# A minibinder on a helical face of a bacterial nucleotidyltransferase

The binder covered a mostly helical patch near the C-terminus of a bacterial nucleotidyltransferase, where nonpolar side chains lay among charged and polar ones. The binder, 79 residues long, faced it with four β-strands.

Target sequence: MSIKEIKDKLAKYFSTRPEIKVGYIFGSKAKGEKNRLSDIDVAILIDEKKATKNLSYRYKAKVLTELMGILRTQKVDLVILNESPLFLCFRVIRDGLILYSKDEIKRIRFEVKIMSRYLDRKFYYDRHVNLSLATIAKEGIL

Starting binder: DEEYVRLRSGGSLAVLRRPDGEYLAVAYDPEGRPRPFIYDREDDVDRLVRAFARALRAAGYPVDDEDVADLERLFERLR

The predicted pose of the binder on its target:
Amino acid sequence: MSIKEIKDKLAKYFSTRPEIKVGYIFGSKAKGEKNRLSDIDVAILIDEKKATKNLSYRYKAKVLTELMGILRTQKVDLVILNESPLFLCFRVIRDGLILYSKDEIKRIRFEVKIMSRYLDRKFYYDRHVNLSLATIAKEGIL
Amino acid sequence: DEEYVRLRSGGSLAVLRRPDGEYLAVAYDPEGRPRPFIYDREDDVDRLVRAFARALRAAGYPVDDEDVADLERLFERLR
């Protein structure tokens, strides 16, 4: 199943769910790797006001099961960005492809905040562990 | 508080003023891929606009005179 086919099917599904604001594909599939053993890594951003009270593992399991059905494979991983670690959110934003966006301004607001927080942590971490600043300067040059 | 400008080329720019007065600008291509830029604190809107327009052009984002006017309005709102 191509990236275009995945996008078409998942965008349609995401549009039927009012709580899903943004959907991404990331990881090896998003980078164009053609290993059939690779999982399809999907990330979503939820509007918690429109979700059920318990955004629990039951919700995640239900969505994951539906994604597996749509994609005809069990090799699917699902990430909910609202509760994910900062560095995972940043990797999804940096390396992922947007499958669906209900509201572009809300998506950009989320992404900009994640990037701002990551850049604070990245500079602190690099300075304390003496990592190369050339990579940071290349990505966020003044 | 963040502001948003769509570029005439089809991309877009989002700008956030960080707590220390720095600016985080994120340029988006038409596919939505982000490229972040960080600028030091600057109170002069004309300098900010010139710096961002130059950075966008250097990164390959076309910026015309109407885009520059939109940037001026964006930075005035962020002041």
């Amino acid at each position: 199943m191509s990236i275009k086919e995945i996008k078409d099917k998942l965008a349609k599904y995401f549009s039927t769910r009012p709580e899903i604001k943004v959907g991404y594909i990331f990881g090896s599939k998003a980078k164009g790797e053609k290993n059939r053993l690779s999982d399809i890594d999907v990330a979503i951003l939820i509007d918690e006001k429109k979700a059920t009270k318990n955004l629990s593992y039951r919700y995640k399991a239900k969505v994951l099961t539906e994604l597996m059905g749509i994609l005809r494979t069990q090799k699917v991983d699902l990430v909910i960005l609202n509760e994910s670690p900062l560095f995972l959110c940043f990797r999804v934003i940096r390396d992922g492809l947007i499958l669906y966006s209900k509201d572009e301004i809300k998506r950009i607001r989320f992404e900009v905040k994640i990037m701002s927080r990551y850049l604070d942590r990245k500079f602190y971490y690099d300075r304390h562990v003496n990592l190369s600043l050339a990579t940071i300067a290349k990505e966020g040059i003044l | 508080d963040e502001e948003y400008v769509r570029l005439r080329s089809g991309g877009s720019l989002a700008v956030l003023r960080r707590p220390d007065g720095e600016y985080l600008a994120v340029a988006y291509d038409p596919e939505g891929r982000p490229r972040p830029f960080i600028y030091d604190r600057e109170d002069d809107v004309d300098r900010l606009v010139r710096a961002f327009a130059r950075a966008l052009r250097a990164a390959g984002y076309p910026v015309d005179d109407e885009d520059v006017a939109d940037l001026e309005r964006l930075f005035e709102r962020l002041r």

Structures and binding changes alike came from computation, not from laboratory measurement. Each mutant was made from, and compared with, the best design so far, called the template. Mutated residues always belonged to the binder, and the residues they contacted to the target.

## L16->F and Y39->F

L16, on the second strand, rested against target V112, while Y39, on the fourth, had no consistent partner. With both changed to phenylalanine, predicted affinity decreased relative to the template. No reliable complex emerged. The larger ring may have crowded V112, although the two mutations were not separated.

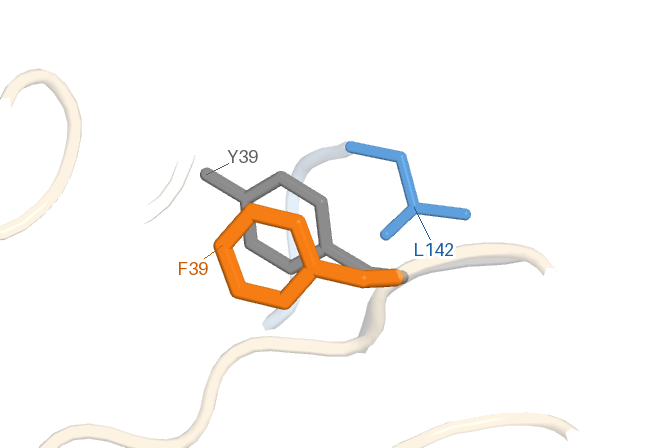
Y39->F near target L142, with the mutant overlaid on the earlier pose, the old side chain gray, the new one orange and target residues blue. Each close-up shows one of several predicted models, with close polar atoms joined by dashes; the text goes by what most predictions agree on, which may be fewer bonds.

## Y4->D and R33->P

Y4, on the first strand, covered target I105 and I108; R33, on the fourth, made no lasting contact. Modelled binding after Y4->D and R33->P was weaker, and the binder could not be placed with confidence. Aspartate was probably a poor cover for two isoleucines, and proline may also have strained its strand.

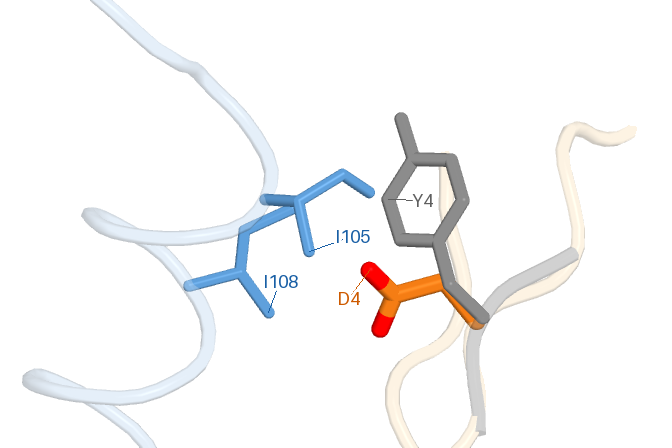
Y4->D beside target I105 and I108, with the mutant overlaid on the earlier pose.

## Y4->L and L24->V

Y4 lay on the same two isoleucines, and L24, on the third strand, spanned target M115, S116 and L119. Together, Y4->L and L24->V made the binder far inferior to the template in predicted binding. The pose became uncertain. Both replacements were nonpolar but smaller, suggesting that greasy character could not compensate for lost reach at one or both sites.

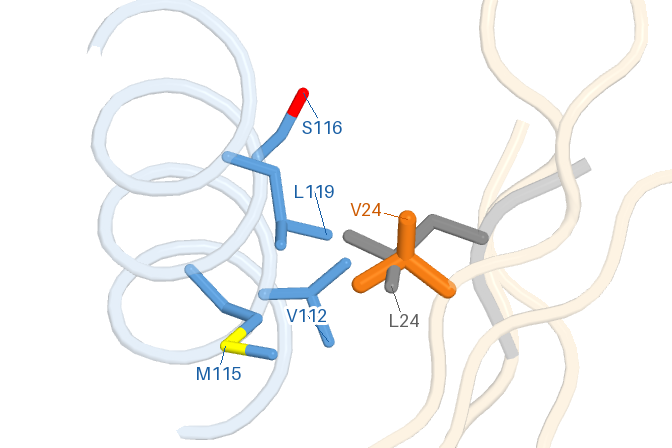
L24->V with target V112, M115, S116 and L119.

## E2->L and Y39->L

E2, on the first strand, lay against target R109 and formed a salt bridge with it, whereas Y39 had no regular contact. When both became leucine, computed binding went up sharply, and this mutant became the template.

The pose shifted. L2 packed against both R109 and V112, and L39 grazed target I136. Exposed salt bridges often contribute little because water competes for both charges, so burying the arginine's aliphatic stem and the nearby valine may have been worth more. The gain nevertheless belonged to the pair.

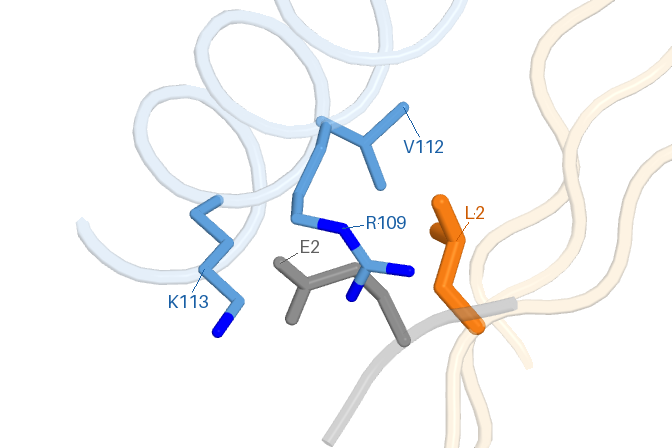
E2->L with target R109, V112 and K113.

## P34->L and F37->Y

On the fourth strand, P34 touched target M115 and F37 had no stable partner. The computed verdict on P34->L with F37->Y was reduced binding. L34 still met M115, and Y37 found nothing new, so the contacts did not explain the loss. Proline's rigidity may have helped shape the strand.

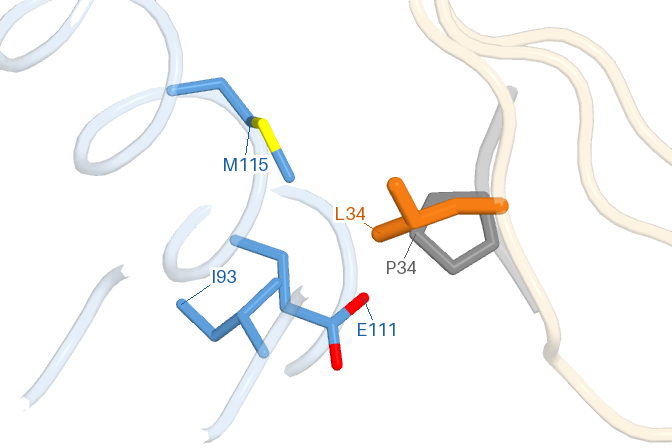
P34->L with target I93, E111 and M115.

## L2->E and D40->P

L2 covered target R109 and V112, while D40, on the fourth strand, held no steady contact. Predicted affinity after L2->E and D40->P was greatly reduced. The binder shifted and neither new residue engaged the target, so the restored glutamate did not recover its salt bridge. This supported the value of leucine at position 2, though a strand-disrupting proline could also have been responsible.

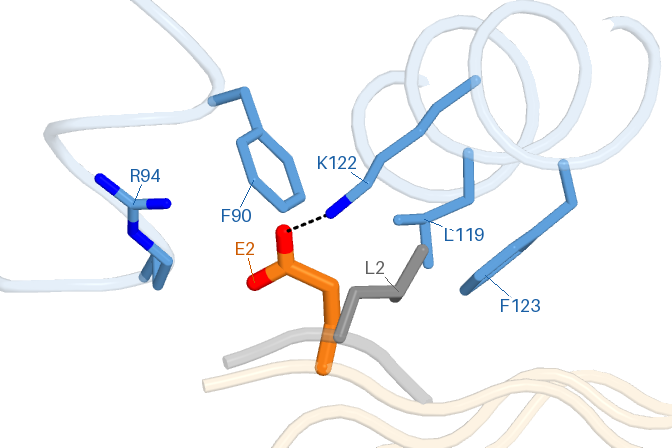
L2->E with target F90, R94, L119, K122 and F123, the old binder overlaid on the new pose.

## L24->Y and P36->L

In this template, L24 sat on target M115 and S116, and P36, on the fourth strand, touched I141. The mutant carrying L24->Y and P36->L showed a large decrease in modelled affinity.

Y24 kept S116 and hydrogen-bonded to D120 but left M115, and L36 had no lasting partner. Elsewhere, binder R18 lost its hydrogen bond to target S116, and binder I38 its packing on target L119. The long tyrosine seemed to have gained one polar bond at the expense of its neighbours' fit.

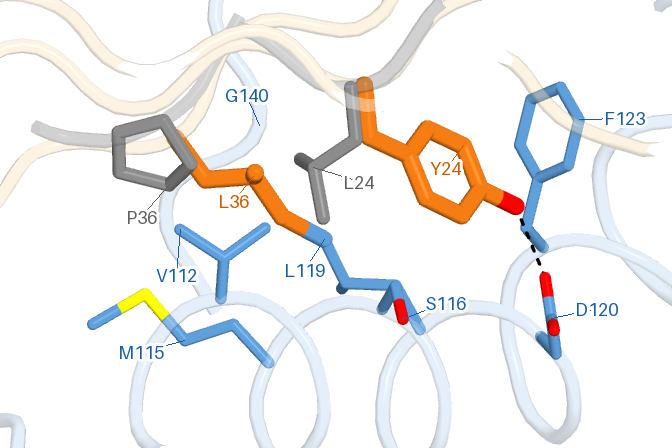
L24->Y and P36->L with target V112, M115, S116, L119, D120, F123 and G140.

## D40->R and D44->A

Neither D40 nor D44, which lay in a loop, made a persistent contact with the target. Predicted binding after D40->R and D44->A was stronger, and the mutant replaced the template. R40 and A44 were no more engaged, leaving the gain unexplained by contacts. Removing two carboxylates from an acidic stretch of the binder might have eased internal repulsion.

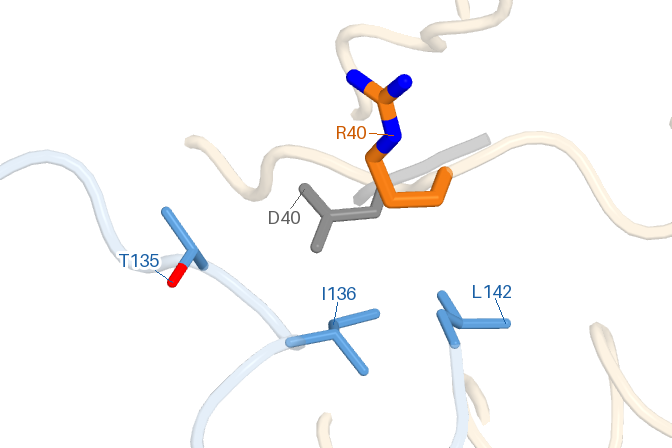
D40->R with target T135, I136 and L142.

## R18->Q and V26->G

R18, on the second strand, hydrogen-bonded to target S116, including its backbone, leaned on L119 and formed a salt bridge with D120. V26, on the third, packed against V112 and M115. R18->Q with V26->G left the binder far inferior to the template in computed binding, without a dependable pose. Glutamine lacked arginine's charge and length, while glycine removed a packing side chain and probably loosened the strand; either could have sufficed.

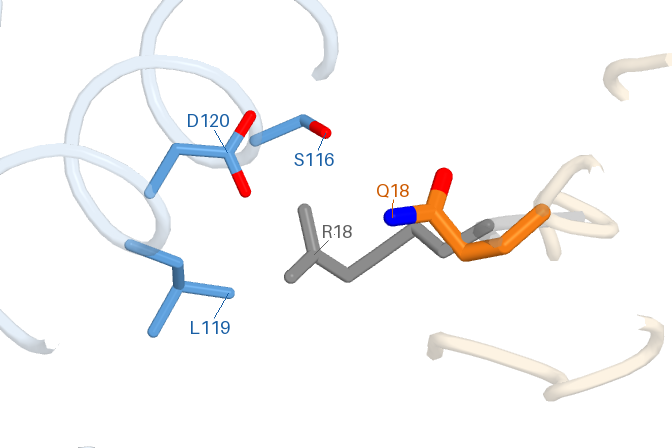
R18->Q with target S116, L119 and D120, the mutant overlaid on the earlier pose.

## R18->A and F37->M

R18 tied together target S116, L119 and D120, whereas F37 had no regular partner. When R18->A and F37->M were applied, predicted binding fell steeply. Neither new side chain held the target, and the binder slid, bringing its P36 onto target M115. Both mutants lacking R18 had thus fared badly, which pointed to its polar network as an anchor, although neither isolated it.

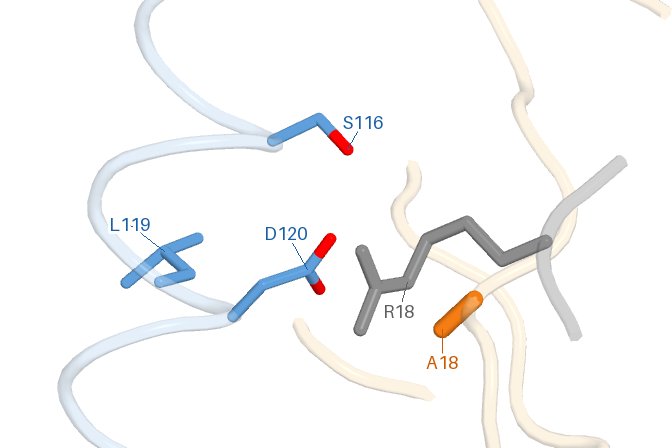
R18->A with target S116, L119 and D120.

## P34->F and P36->M

P34 rested on target M115, and P36 lacked a steady contact in the current template. The modelled verdict on P34->F with P36->M was essentially unchanged binding, and the template was retained.

F34 reached I93, R94 and M115, and M36 met F90 and M115. However, the pose moved and binder R18 no longer packed on target L119. The added nonpolar surface may simply have offset a poorer fit elsewhere.

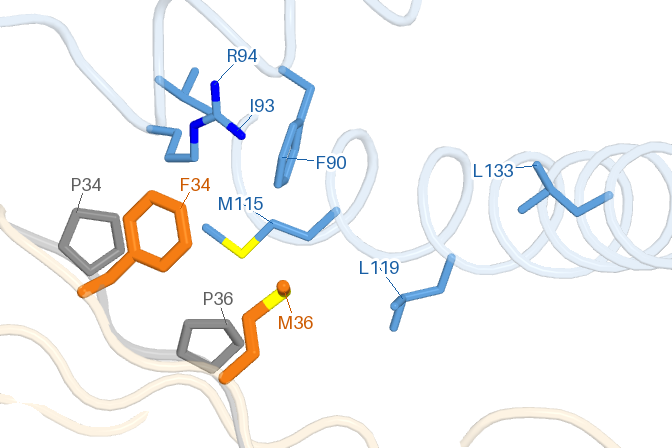
P34->F and P36->M with target F90, I93, R94, M115, L119 and L133.

## L24->Y and R35->V

L24 lay across target M115, S116 and L119; R35, on the fourth strand, had no consistent partner. Computed affinity after L24->Y and R35->V was much reduced, and no trustworthy pose was found. Tyrosine had now accompanied a large loss with different companion mutations, as had valine earlier, suggesting a site closely fitted to leucine.

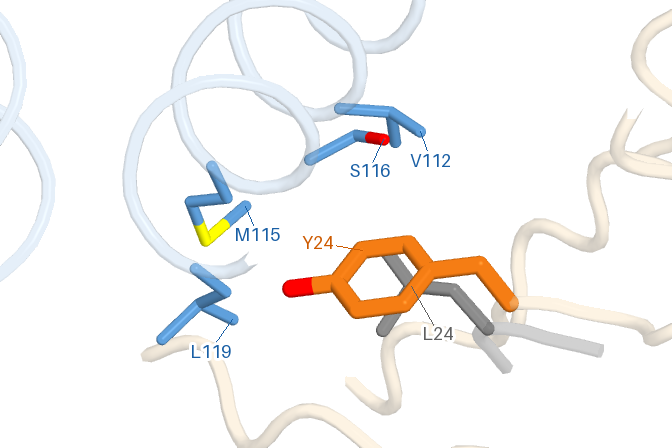
L24->Y with target V112, M115, S116 and L119.

## P36->V and Y61->F

Neither P36 nor the loop residue Y61 touched the target consistently. With P36->V and Y61->F, predicted affinity decreased relative to the template. V36 reached target M115 while F61 stayed uninvolved, but the binder shifted and its R18 again came off target L119. The new contact apparently did not repay that displacement, although Y61's hydroxyl could also have mattered to the fold.

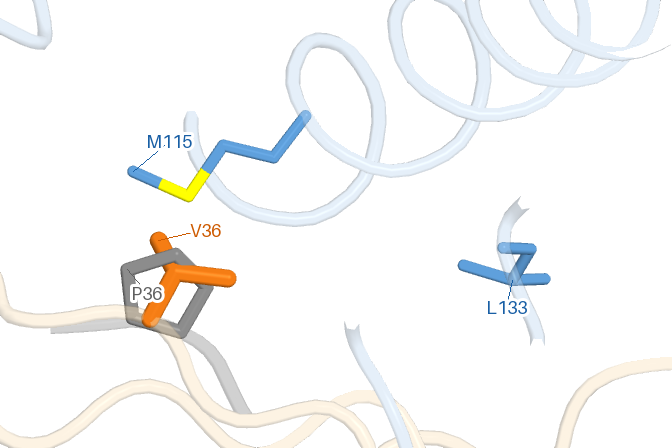
P36->V with target M115 and L133.

## A14->F and P36->V

A14, on the second strand, only brushed target I108 and V112, and P36 had no stable partner. Modelled binding after A14->F and P36->V was much weaker, with no well-defined complex. Since V36 had previously accompanied a smaller loss, phenylalanine was the likelier cause of the extra damage. The gap above the alanine was probably too shallow for a ring.

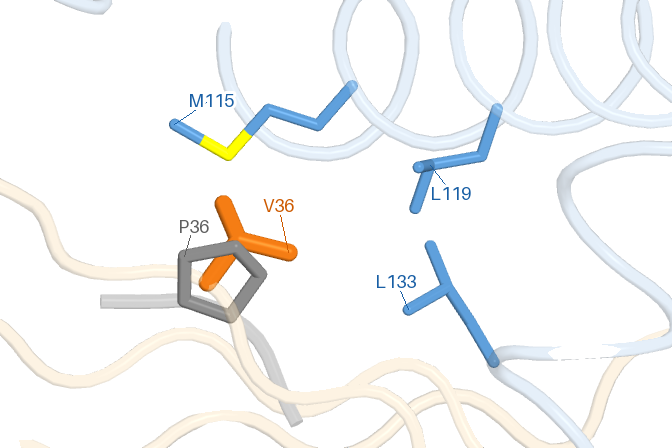
P36->V with target M115, L119 and L133.

## I38->V and A55->M

I38, on the fourth strand, now lay against target T135, while A55, in the first helix, made no steady contact. I38->V and A55->M left the binder roughly on par with the template in predicted binding, so they were not kept. The pose adjusted, V38 settled on L119, and M55 remained unengaged. This edge of the interface appeared to accept either branched side chain.

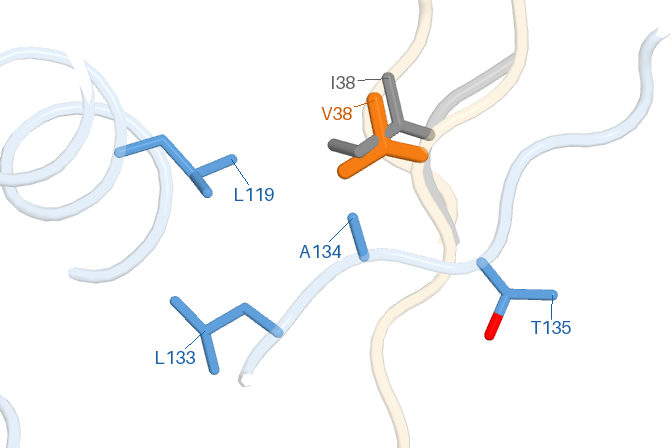
I38->V with target L119, L133, A134 and T135.

## Y28->E and R40->P

Y28, on the third strand, packed against target I108 and hydrogen-bonded to E111; R40 had no lasting partner. When Y28->E and R40->P were applied, computed binding dropped sharply. The binder adopted a different pose, with E28 near the like-charged target D120 and P40 unengaged. Glutamate could hardly replace the ring and would be expected to repel E111, though proline at position 40 had also featured in an earlier large loss.

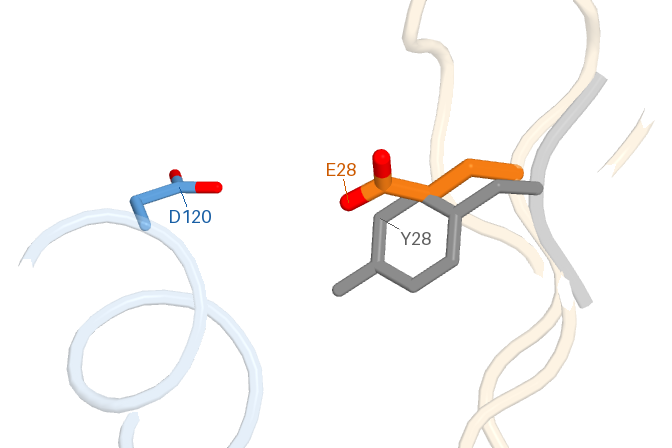
Y28->E with target D120, the old binder overlaid on the new pose.

## L2->F and Y28->I

L2 covered target R109 and V112, and Y28 joined I108 and E111. The predicted verdict on L2->F with Y28->I was greatly reduced binding. The binder docked differently, with F2 on F90 and L119, and I28 just skimming L119. Both mutants lacking Y28 had abandoned the pose, suggesting that its ring and hydroxyl helped set the register, although phenylalanine may also have been too bulky at position 2.

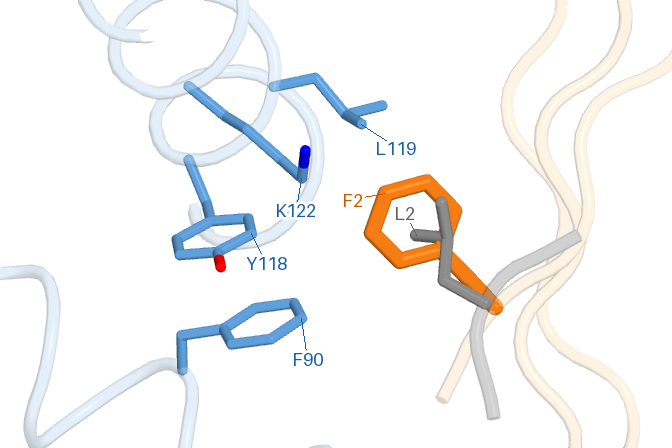
L2->F with target F90, Y118, L119 and K122, the old binder overlaid on the new pose.

## What the target asked of a binder

The best design carried E2->L, Y39->L, D40->R and D44->A. It had a confidently modelled interface and far better predicted binding than the starting design.

Final binder: DLEYVRLRSGGSLAVLRRPDGEYLAVAYDPEGRPRPFILRREDAVDRLVRAFARALRAAGYPVDDEDVADLERLFERLR

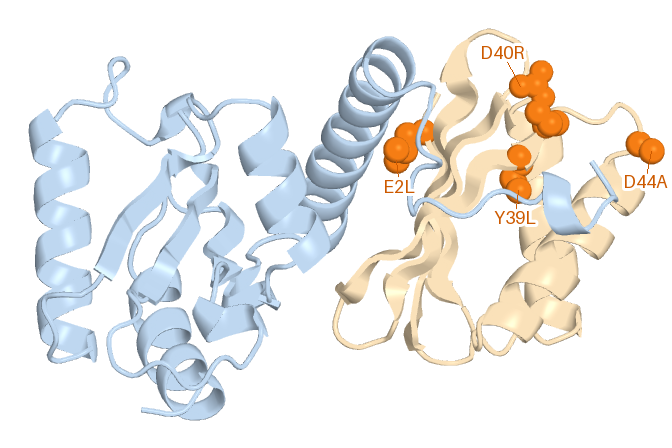
The whole final complex, with the target pale blue, the binder pale orange and side chains that differ from the start as orange spheres.

The predictions favored a closely fitted nonpolar stripe along the target helix. Binder L2 covered R109 and V112, and the aromatic Y4 covered I105 and I108. The medium-sized aliphatic L16, V26 and L24 continued the stripe over V112, M115, S116 and L119, with P34 on M115 and a small alanine at position 14.

Polar anchors bordered this stripe. The predictions favored arginine at binder position 18 for target S116 and D120, and tyrosine at 28 for I108 and E111. Binder R6 also formed a salt bridge with target E104, though its contribution was never tested. Position 38 accepted isoleucine or valine, while L39, R40 and A44 arrived with gains that could not be assigned to them individually.

Because mutations came in pairs, the cautions remained inferences. The predictions argued against acids at binder positions 2, 4 and 28, larger rings at 2, 14, 16 and 24, smaller side chains at 4, 18, 24, 26 and 28, and proline at 40. Extra contacts from the fourth strand brought no predicted benefit when they drew binder R18 away from target L119.